Researcher: The target is a DUF3024 domain-containing protein from Morganellaceae: MMESATIKYLVERYINVWMPSGDARDVFSLTYSIRNKTIIITQSGSCCGDKLSMPIIKIKCDCTESNWQLFWFNVDHWVIYDKTRTYSLEEALTVIDEDDSSYFFG

The starting binder is a nanobody: QWQLVESGGGLVQAGGSLRLSCTASGFKGKIILMGWYRQTAGNEREWVAFILGRGMLVYADSVKGRFTISRDNAKNTVYLQMNSLKPEDTAVYYCAALDKGENTLSWGQGTPVTVSS

This is the structural model for those sequences.
């Protein structure tokens, strides 16, 4: 079973690569939460005092097999990315980083 | 050659409408943010509206309810529908975009909008 600190480290490492720097952070930022082996990554826009946020990525551990399922957010509900596949956490983060189908980052 | 091309600006009477468009061409990465800034004479650029990631929409308070931003992902094009225009909306409107992992926004050349009273 992967420890919580290791999960946090991996998620934070990838988010740091995904998040812009400089002026662009005013209009695009990422946060995450980890609860019950479920990781939710939330995109927010903050400019001139207005702040809106939307979940974009869910990564959920199947604790029985120590494998992760990957979901993207479609307007108002989560959609499984590939129901025939589970991932290691690093594989899931790599799939998100590539975003070949443009489901995660658009 | 990576560029943003704006169109749709012009002269309009107060209360009128305009639709701006901006197309990204020649880029190689994933555009994670597209939107609009504007600049009046003698002032810094101010943001107007952006689409973040898959479709989170952010509007400046001064344009909420009057302006609508939208995107055509297949064409890498963002639109700004500007309704109920006011003289204070007079500005040069700049398209802006951010590729994933980049440090700064890319800018178009600007399209002027004049709203007469």
């Amino acid at each position: 079973m992967m420890e919580s600190a290791t999960i946090k480290y991996l998620v934070e490492r990838y988010i740091n690569v995904w998040m812009p720097s400089g002026d662009a952070r005013d209009v695009f930022s990422l946060t995450y939460s980890i609860r019950n082996k479920t990781i939710i990554i939330t995109q927010s826009g903050s400019c001139c005092g207005d702040k809106l946020s939307m979940p974009i990525i869910k990564i959920k551990c199947d604790c029985t097999e120590s494998n992760w399922q990957l979901f993207w957010f479609n307007v108002d509900h989560w959609v499984i990315y590939d129901k025939t596949r589970t991932y290691s956490l690093e594989e899931a983060l790599t799939v998100i980083d590539e975003d070949d189908s443009s489901y995660f980052f658009g | 050659q990576w560029q943003l091309v704006e169109s749709g600006g012009g002269l309009v009477q107060a209360g009128g409408s305009l639709r701006l468009s901006c197309t990204a061409s020649g880029f190689k990465g994933k555009i994670i943010l597209m939107g609009w800034y504007r600049q009046t004479a003698g002032n810094e650029r101010e943001w107007v509206a952006f689409i973040l990631g898959r479709g989170m929409l952010v509007y400046a308070d001064s344009v909420k309810g009057r302006f609508t931003i939208s995107r055509d992902n297949a064409k890498n094009t963002v639109y700004l529908q500007m309704n109920s225009l006011k003289p204070e909306d007079t500005a040069v409107y700049y398209c802006a975009a951010l590729d994933k992992g980049e440090n700064t926004l890319s800018w178009g050349q600007g399209t002027p909008v004049t709203v007469s009273s």

What does the site look like?

Modeller: On the target, it includes a largely helical stretch around W18, V27 and F28, strand residues such as Q43, M54 and I56, the acidic D97, and the loop from Y103 to G106. Numbering is sequential along each chain, not by an antibody scheme. All structures and outcomes here come from comparing computer predictions, not from measurements.

Researcher: What does the binder swap R54K/K100R do, in CDR2 and CDR3?

Modeller: Predicted binding is greatly improved, and this becomes the running best. The starting design has no reliable placement on the target. Now binder K54 hydrogen-bonds to the backbone of target F73 and Y103 and rests against G106, while binder R100 bonds to the backbone of target D97 and lies against F105. Lysine's amino group suits backbone oxygens, but neither swap can take the credit alone.

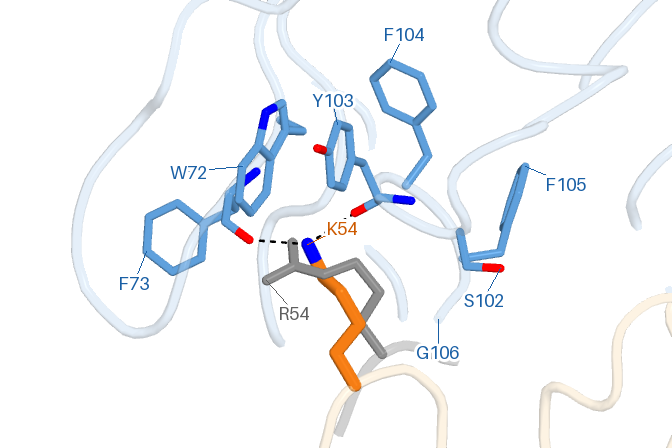
Binder R54K near target F73, Y103 and G106, with the old side chain gray, the new one orange and target residues blue. Dashes in these pictures mark polar contacts in a single prediction; some don't hold up in repeat predictions, and the text doesn't count them.

Researcher: Starting from there, what about K54L/Y59R in CDR2?

Modeller: Computed binding goes down sharply, so the running best stays. The model can no longer place the binder with confidence. Leucine cannot make lysine's side-chain bonds to target F73 and Y103, a plausible cause, although binder Y59, which only grazed target C47 and D50, changes too.

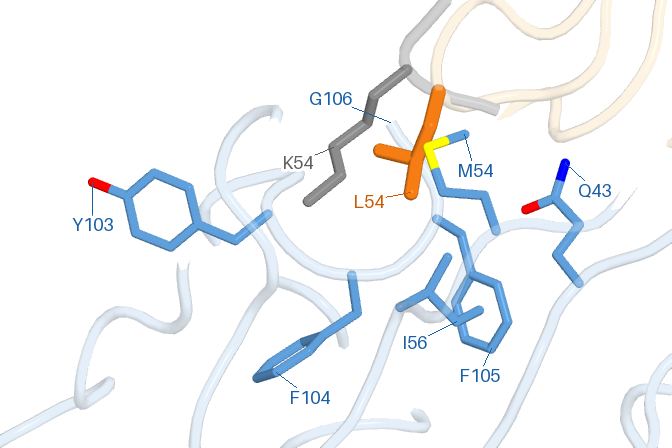
Binder K54L with target M54, I56 and Y103 to G106.

Researcher: And R100H/N103I in CDR3?

Modeller: That design is far less likely to bind, by the model, and is dropped. Its position on the target becomes uncertain. Histidine may be too short to reach target D97 and F105 as arginine did, and branched isoleucine may disturb the backbone pairing of binder N103 with target S21.

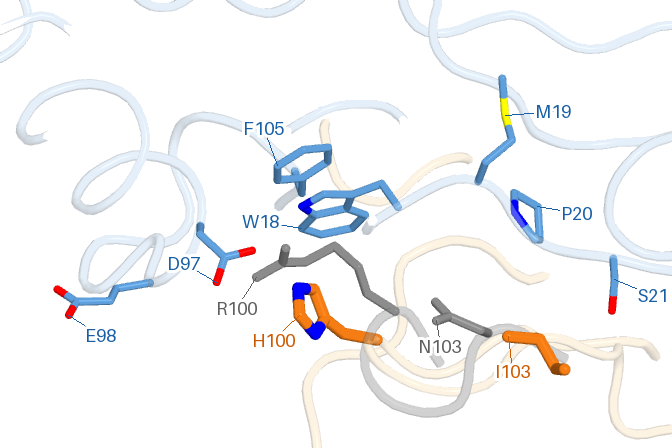
Binder R100H/N103I with target W18, S21, D97 and F105.

Researcher: How does I32L in CDR1 fare?

Modeller: Predicted binding is about unchanged, and I32 stays. Both isomers sit against target F28 and F105, suggesting that either shape fits these rings. Binder K54 meanwhile trades contact with target G106 for I56 and F105.

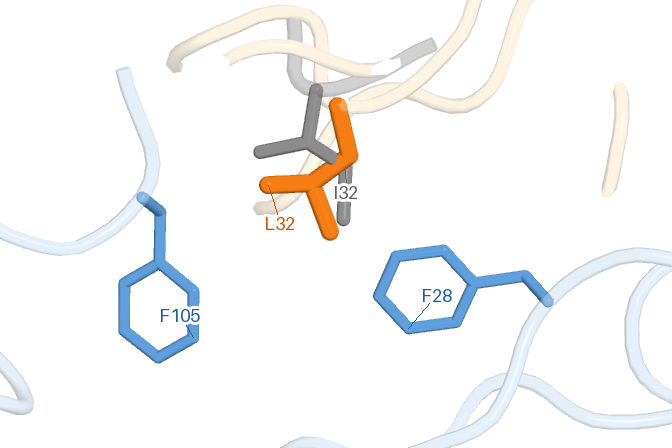
Binder I32L with target F28 and F105.

Researcher: What about G53L/N103K, in CDR2 and CDR3?

Modeller: Computed binding goes up, making this the running best. Binder G53 hardly reached the target, whereas L53 nestles against target W18, F28, Q43 and F105, and its backbone bonds to Q43. Leucine plausibly fills an aromatic hollow that glycine left empty. Binder K103 keeps the backbone pairing with target S21 and adds a bond to the M19 backbone. Binder K30 also gains contact with target F105 and G106. Either swap, or both, could be responsible.

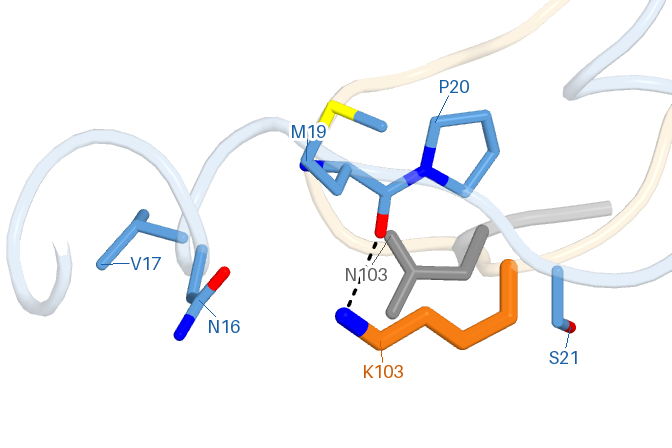
Binder N103K with target N16, V17, M19 and S21, the old binder laid onto the new pose.

Researcher: With those kept, what does L52S in CDR2 do?

Modeller: Predicted binding is greatly reduced, so the leucine stays. Binder L52 lay against target Q43; serine bonds to the target G106 backbone instead. Binder K30 loses its hold on target F105 and G106, and binder I32 leaves target W18. The new hydrogen bond apparently cannot repay those losses.

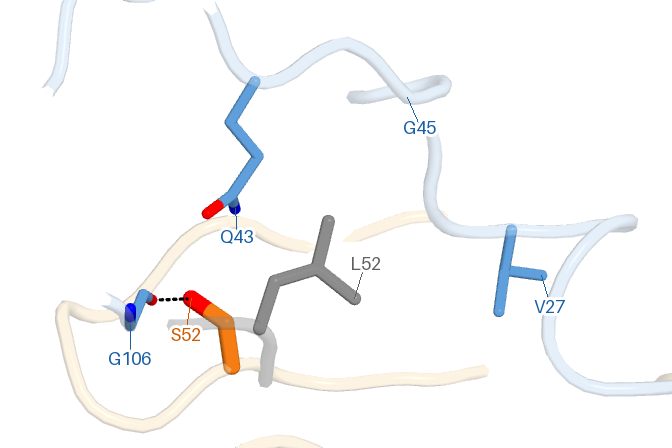
Binder L52S with target V27, Q43, G45 and G106.

Researcher: And L52D at the same position?

Modeller: Computed binding falls steeply, and the swap is discarded. No dependable complex emerges. Aspartate and serine are both smaller and more polar than leucine, so I infer that this position needs nonpolar bulk beside target Q43.

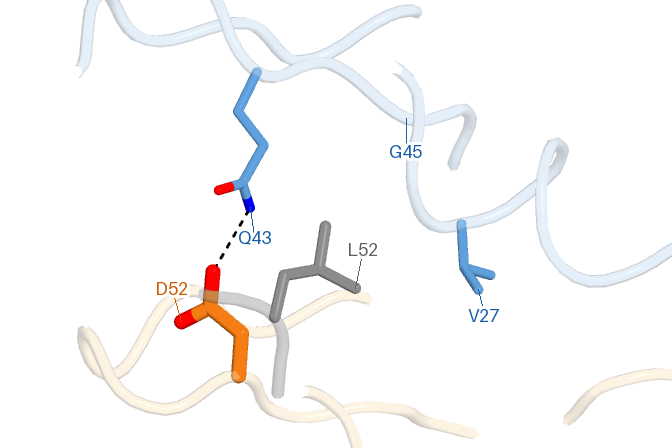
Binder L52D with target V27, Q43 and G45.

Researcher: What happens with I32L/D99T, in CDR1 and CDR3?

Modeller: The design is about as likely to bind, by the model, and the running best stands. Binder L32 keeps target W18 but gives up F28. Binder residue 99 has no lasting target contact as either aspartate or threonine, which may be why losing its charge is tolerated.

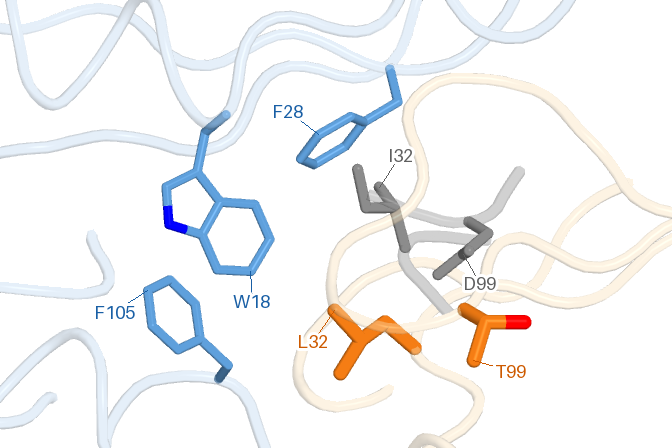
Binder I32L/D99T with target W18, F28 and F105.

Researcher: How about L53G/K103P?

Modeller: Predicted binding is much reduced, and neither swap is kept. Glycine gives up leucine's snug fit against target W18, F28 and F105. Proline retains the backbone pairing with target S21 but loses the bond to M19. This fits the idea that the aromatic hollow needs filling, though the two positions again change together.

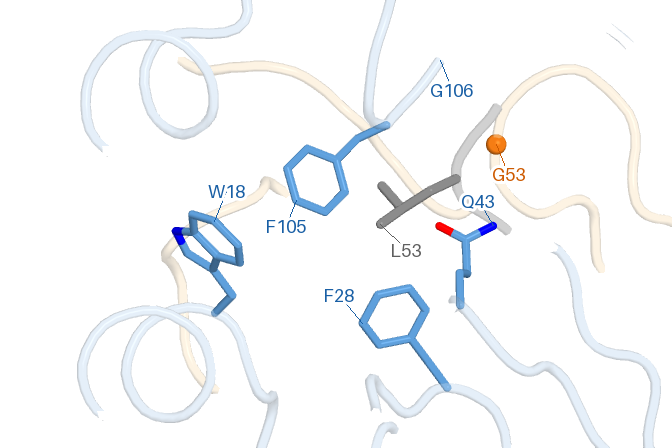
Binder L53G with target W18, F28, Q43 and F105.

Researcher: What does Y59W do on its own?

Modeller: Computed binding holds level, and Y59 stays. Either ring only brushes target C47, so the larger one seems to find nothing more to grip.

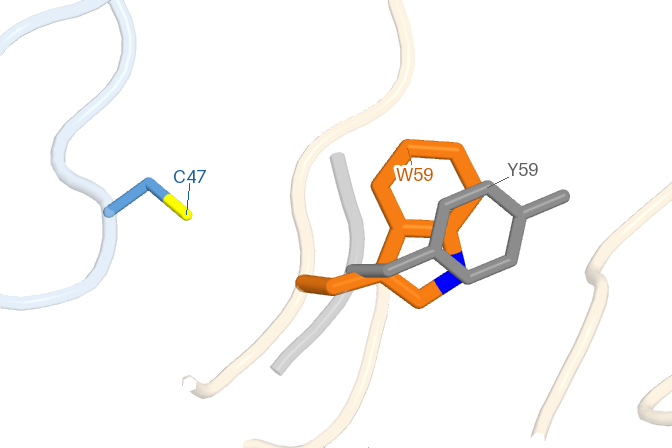
Binder Y59W with target C47.

Researcher: And K54W/K103Y?

Modeller: By the model, this design is much less likely to bind, and it is set aside. It has no convincing placement. In the running best, binder K54 runs along target M54, I56, F104 and F105 and bonds to the F73 and Y103 backbone. Tryptophan probably cannot copy that slender reach and charged tip, and tyrosine may also forfeit binder K103's bond to target M19.

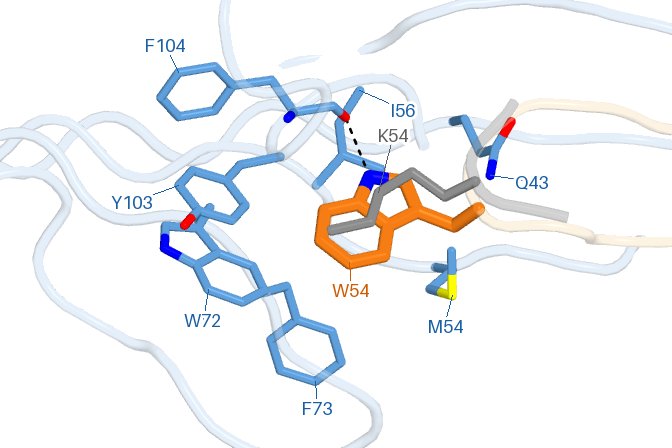
Binder K54W with target M54, I56, F73, Y103 and F104.

Researcher: What about M56L/L98M, in CDR2 and CDR3?

Modeller: Predicted binding is essentially unchanged, so neither is adopted. Binder L56 keeps target Q43 and M54 but loses target L52 and S53. Binder M98 only skims target W18 and P20, where leucine sat against P20. Binder R100 also loses its salt bridge to target D97. New contacts, such as binder Y37 with target D23, may compensate.

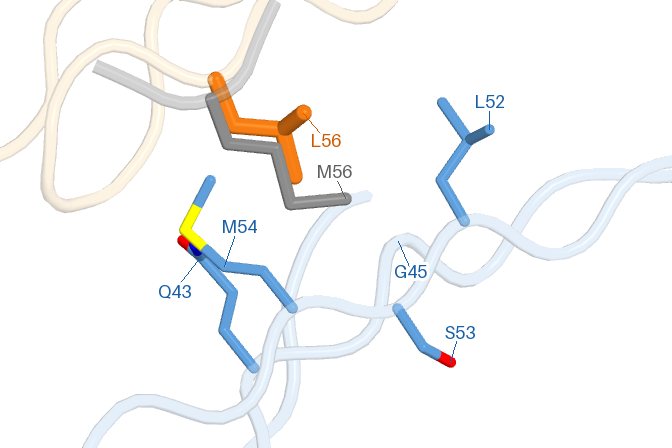
Binder M56L with target Q43, L52, S53 and M54.

Researcher: How does V58T in CDR2 compare?

Modeller: Computed binding stays about the same, and V58 remains. Valine made only glancing contact with target L52, while threonine meets target G45 and S46 and bonds to the S46 backbone. That bond may simply replace one the hydroxyl would make with water.

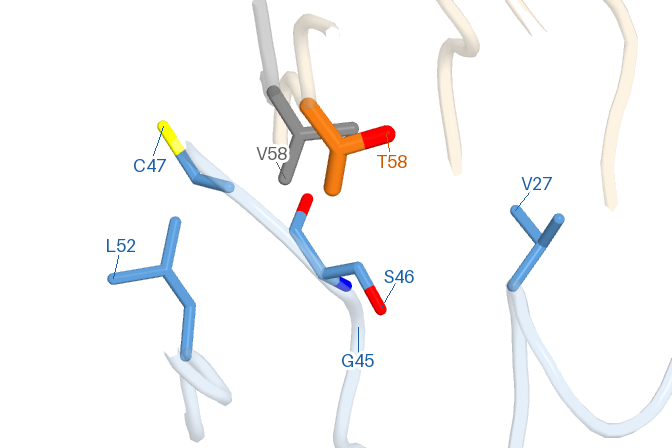
Binder V58T with target G45, S46, C47 and L52.

Researcher: And the trial with L33V/M56D, in CDR1 and CDR2?

Modeller: Computed binding drops a long way, and the pair is rejected. Binder V33 still meets target F28 and adds V27. Binder D56, however, keeps only target L52, losing methionine's contacts with Q43, S53 and M54. A short, charged side chain on this largely nonpolar patch is the likelier cause, though it is not isolated.

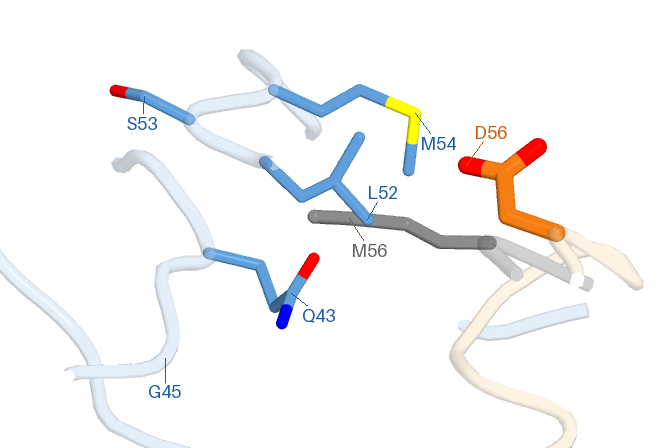
Binder M56D with target Q43, L52, S53 and M54.

Researcher: What does I32L/R100K do?

Modeller: It leaves predicted binding about unchanged, and the running best stays. Binder L32 again keeps target W18 without F28. Binder R100 lay against target W18 and formed a salt bridge with D97; lysine instead touches D97 and bonds to its backbone. Since the original lysine serves here, R54K may have mattered more in the first trial.

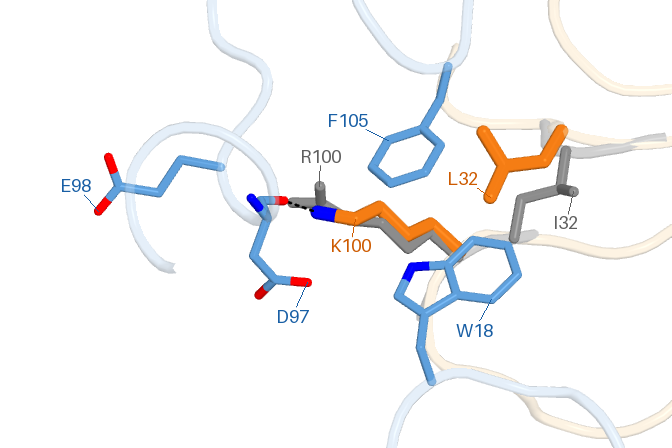
Binder I32L/R100K with target W18, D97 and F105, the old binder laid onto the new pose.

Researcher: How about L33Q/K54L?

Modeller: The model makes this design far less likely to bind, so it is not carried forward. Binder Q33 retains contact with target F28. Binder L54 still lies against target M54 and I56, but loses the bonds to F73, Y103 and F105 and the packing with F104 and F105. Every replacement of K54 comes with another swap, yet together they suggest that nonpolar contact alone is insufficient there.

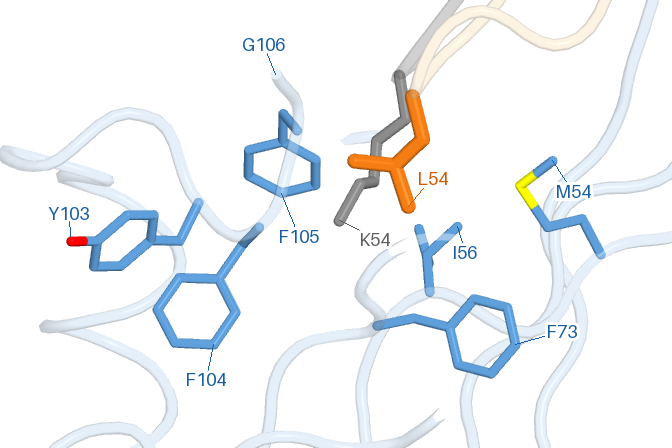
Binder K54L with target M54, I56, F73 and Y103 to G106.

Researcher: What happens with E102V in CDR3?

Modeller: Predicted binding is improved, and this becomes the running best. Neither side chain makes persistent contact with the target, so direct contacts do not explain the gain. Elsewhere, binder L98 gains target F28 and binder M56 loses target S53. An effect on loop shape or charge is possible, but speculative.

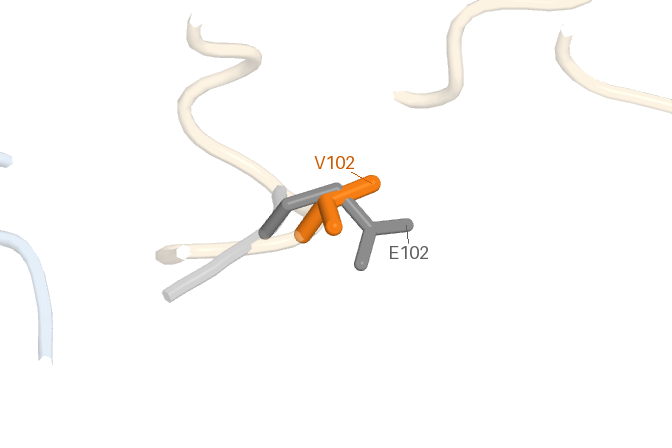
Binder E102V, with no target residue close enough to be drawn.

Researcher: And L33A on that design?

Modeller: Computed binding is much the same, and L33 stays. Leucine rests on target V27 and alanine scarcely reaches it, suggesting that this contact contributes little.

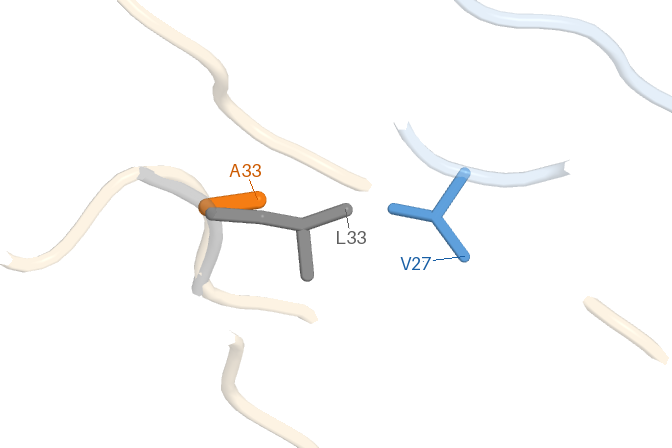
Binder L33A with target V27.

Researcher: Which design is best overall?

Modeller: The one carrying G53L/R54K/K100R/E102V/N103K: QWQLVESGGGLVQAGGSLRLSCTASGFKGKIILMGWYRQTAGNEREWVAFILLKGMLVYADSVKGRFTISRDNAKNTVYLQMNSLKPEDTAVYYCAALDRGVKTLSWGQGTPVTVSS

Its interface is confidently modelled, and its predicted binding is greatly improved over the start.

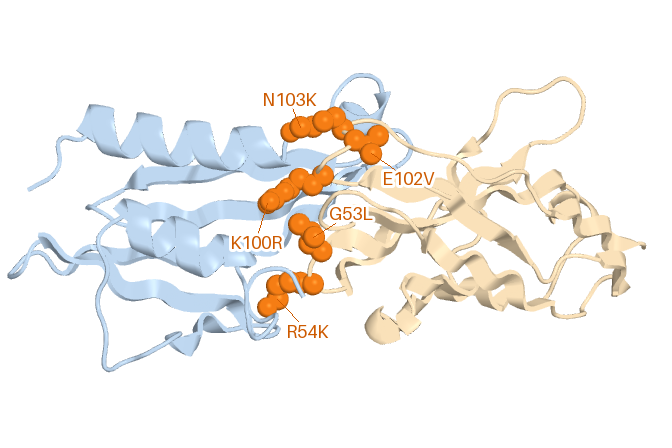
The whole final complex, target pale blue and binder pale orange, with side chains that differ from the start as orange spheres.

Researcher: So what does this target want from a binder?

Modeller: The predictions favor an interface centred on CDR2. At binder position 54 they favor lysine, whose chain lies along nonpolar groups while its tip reaches the backbone of target F73 and Y103. They favor leucine at binder 53, against target W18, F28 and F105, leucine at binder 52, beside target Q43, and methionine or leucine at binder 56, over target M54.

Around that core, binder K30 and an isoleucine or leucine at 32 cover target W18. In CDR3, the predictions favor arginine or lysine at binder 100, near target D97, valine over glutamate at binder 102, and lysine at binder 103, with its backbone paired to target S21. Binder positions 33, 58, 59, 98 and 99 tolerate some change.

They argue against small polar or acidic residues at binder 52. Less directly, because the swaps are paired, they also argue against glycine at 53, leucine or tryptophan at 54, and aspartate at 56. Extra hydrogen bonds alone do not reliably improve predicted binding; the predictions favor designs that reach the target's backbone while keeping its nonpolar surface covered.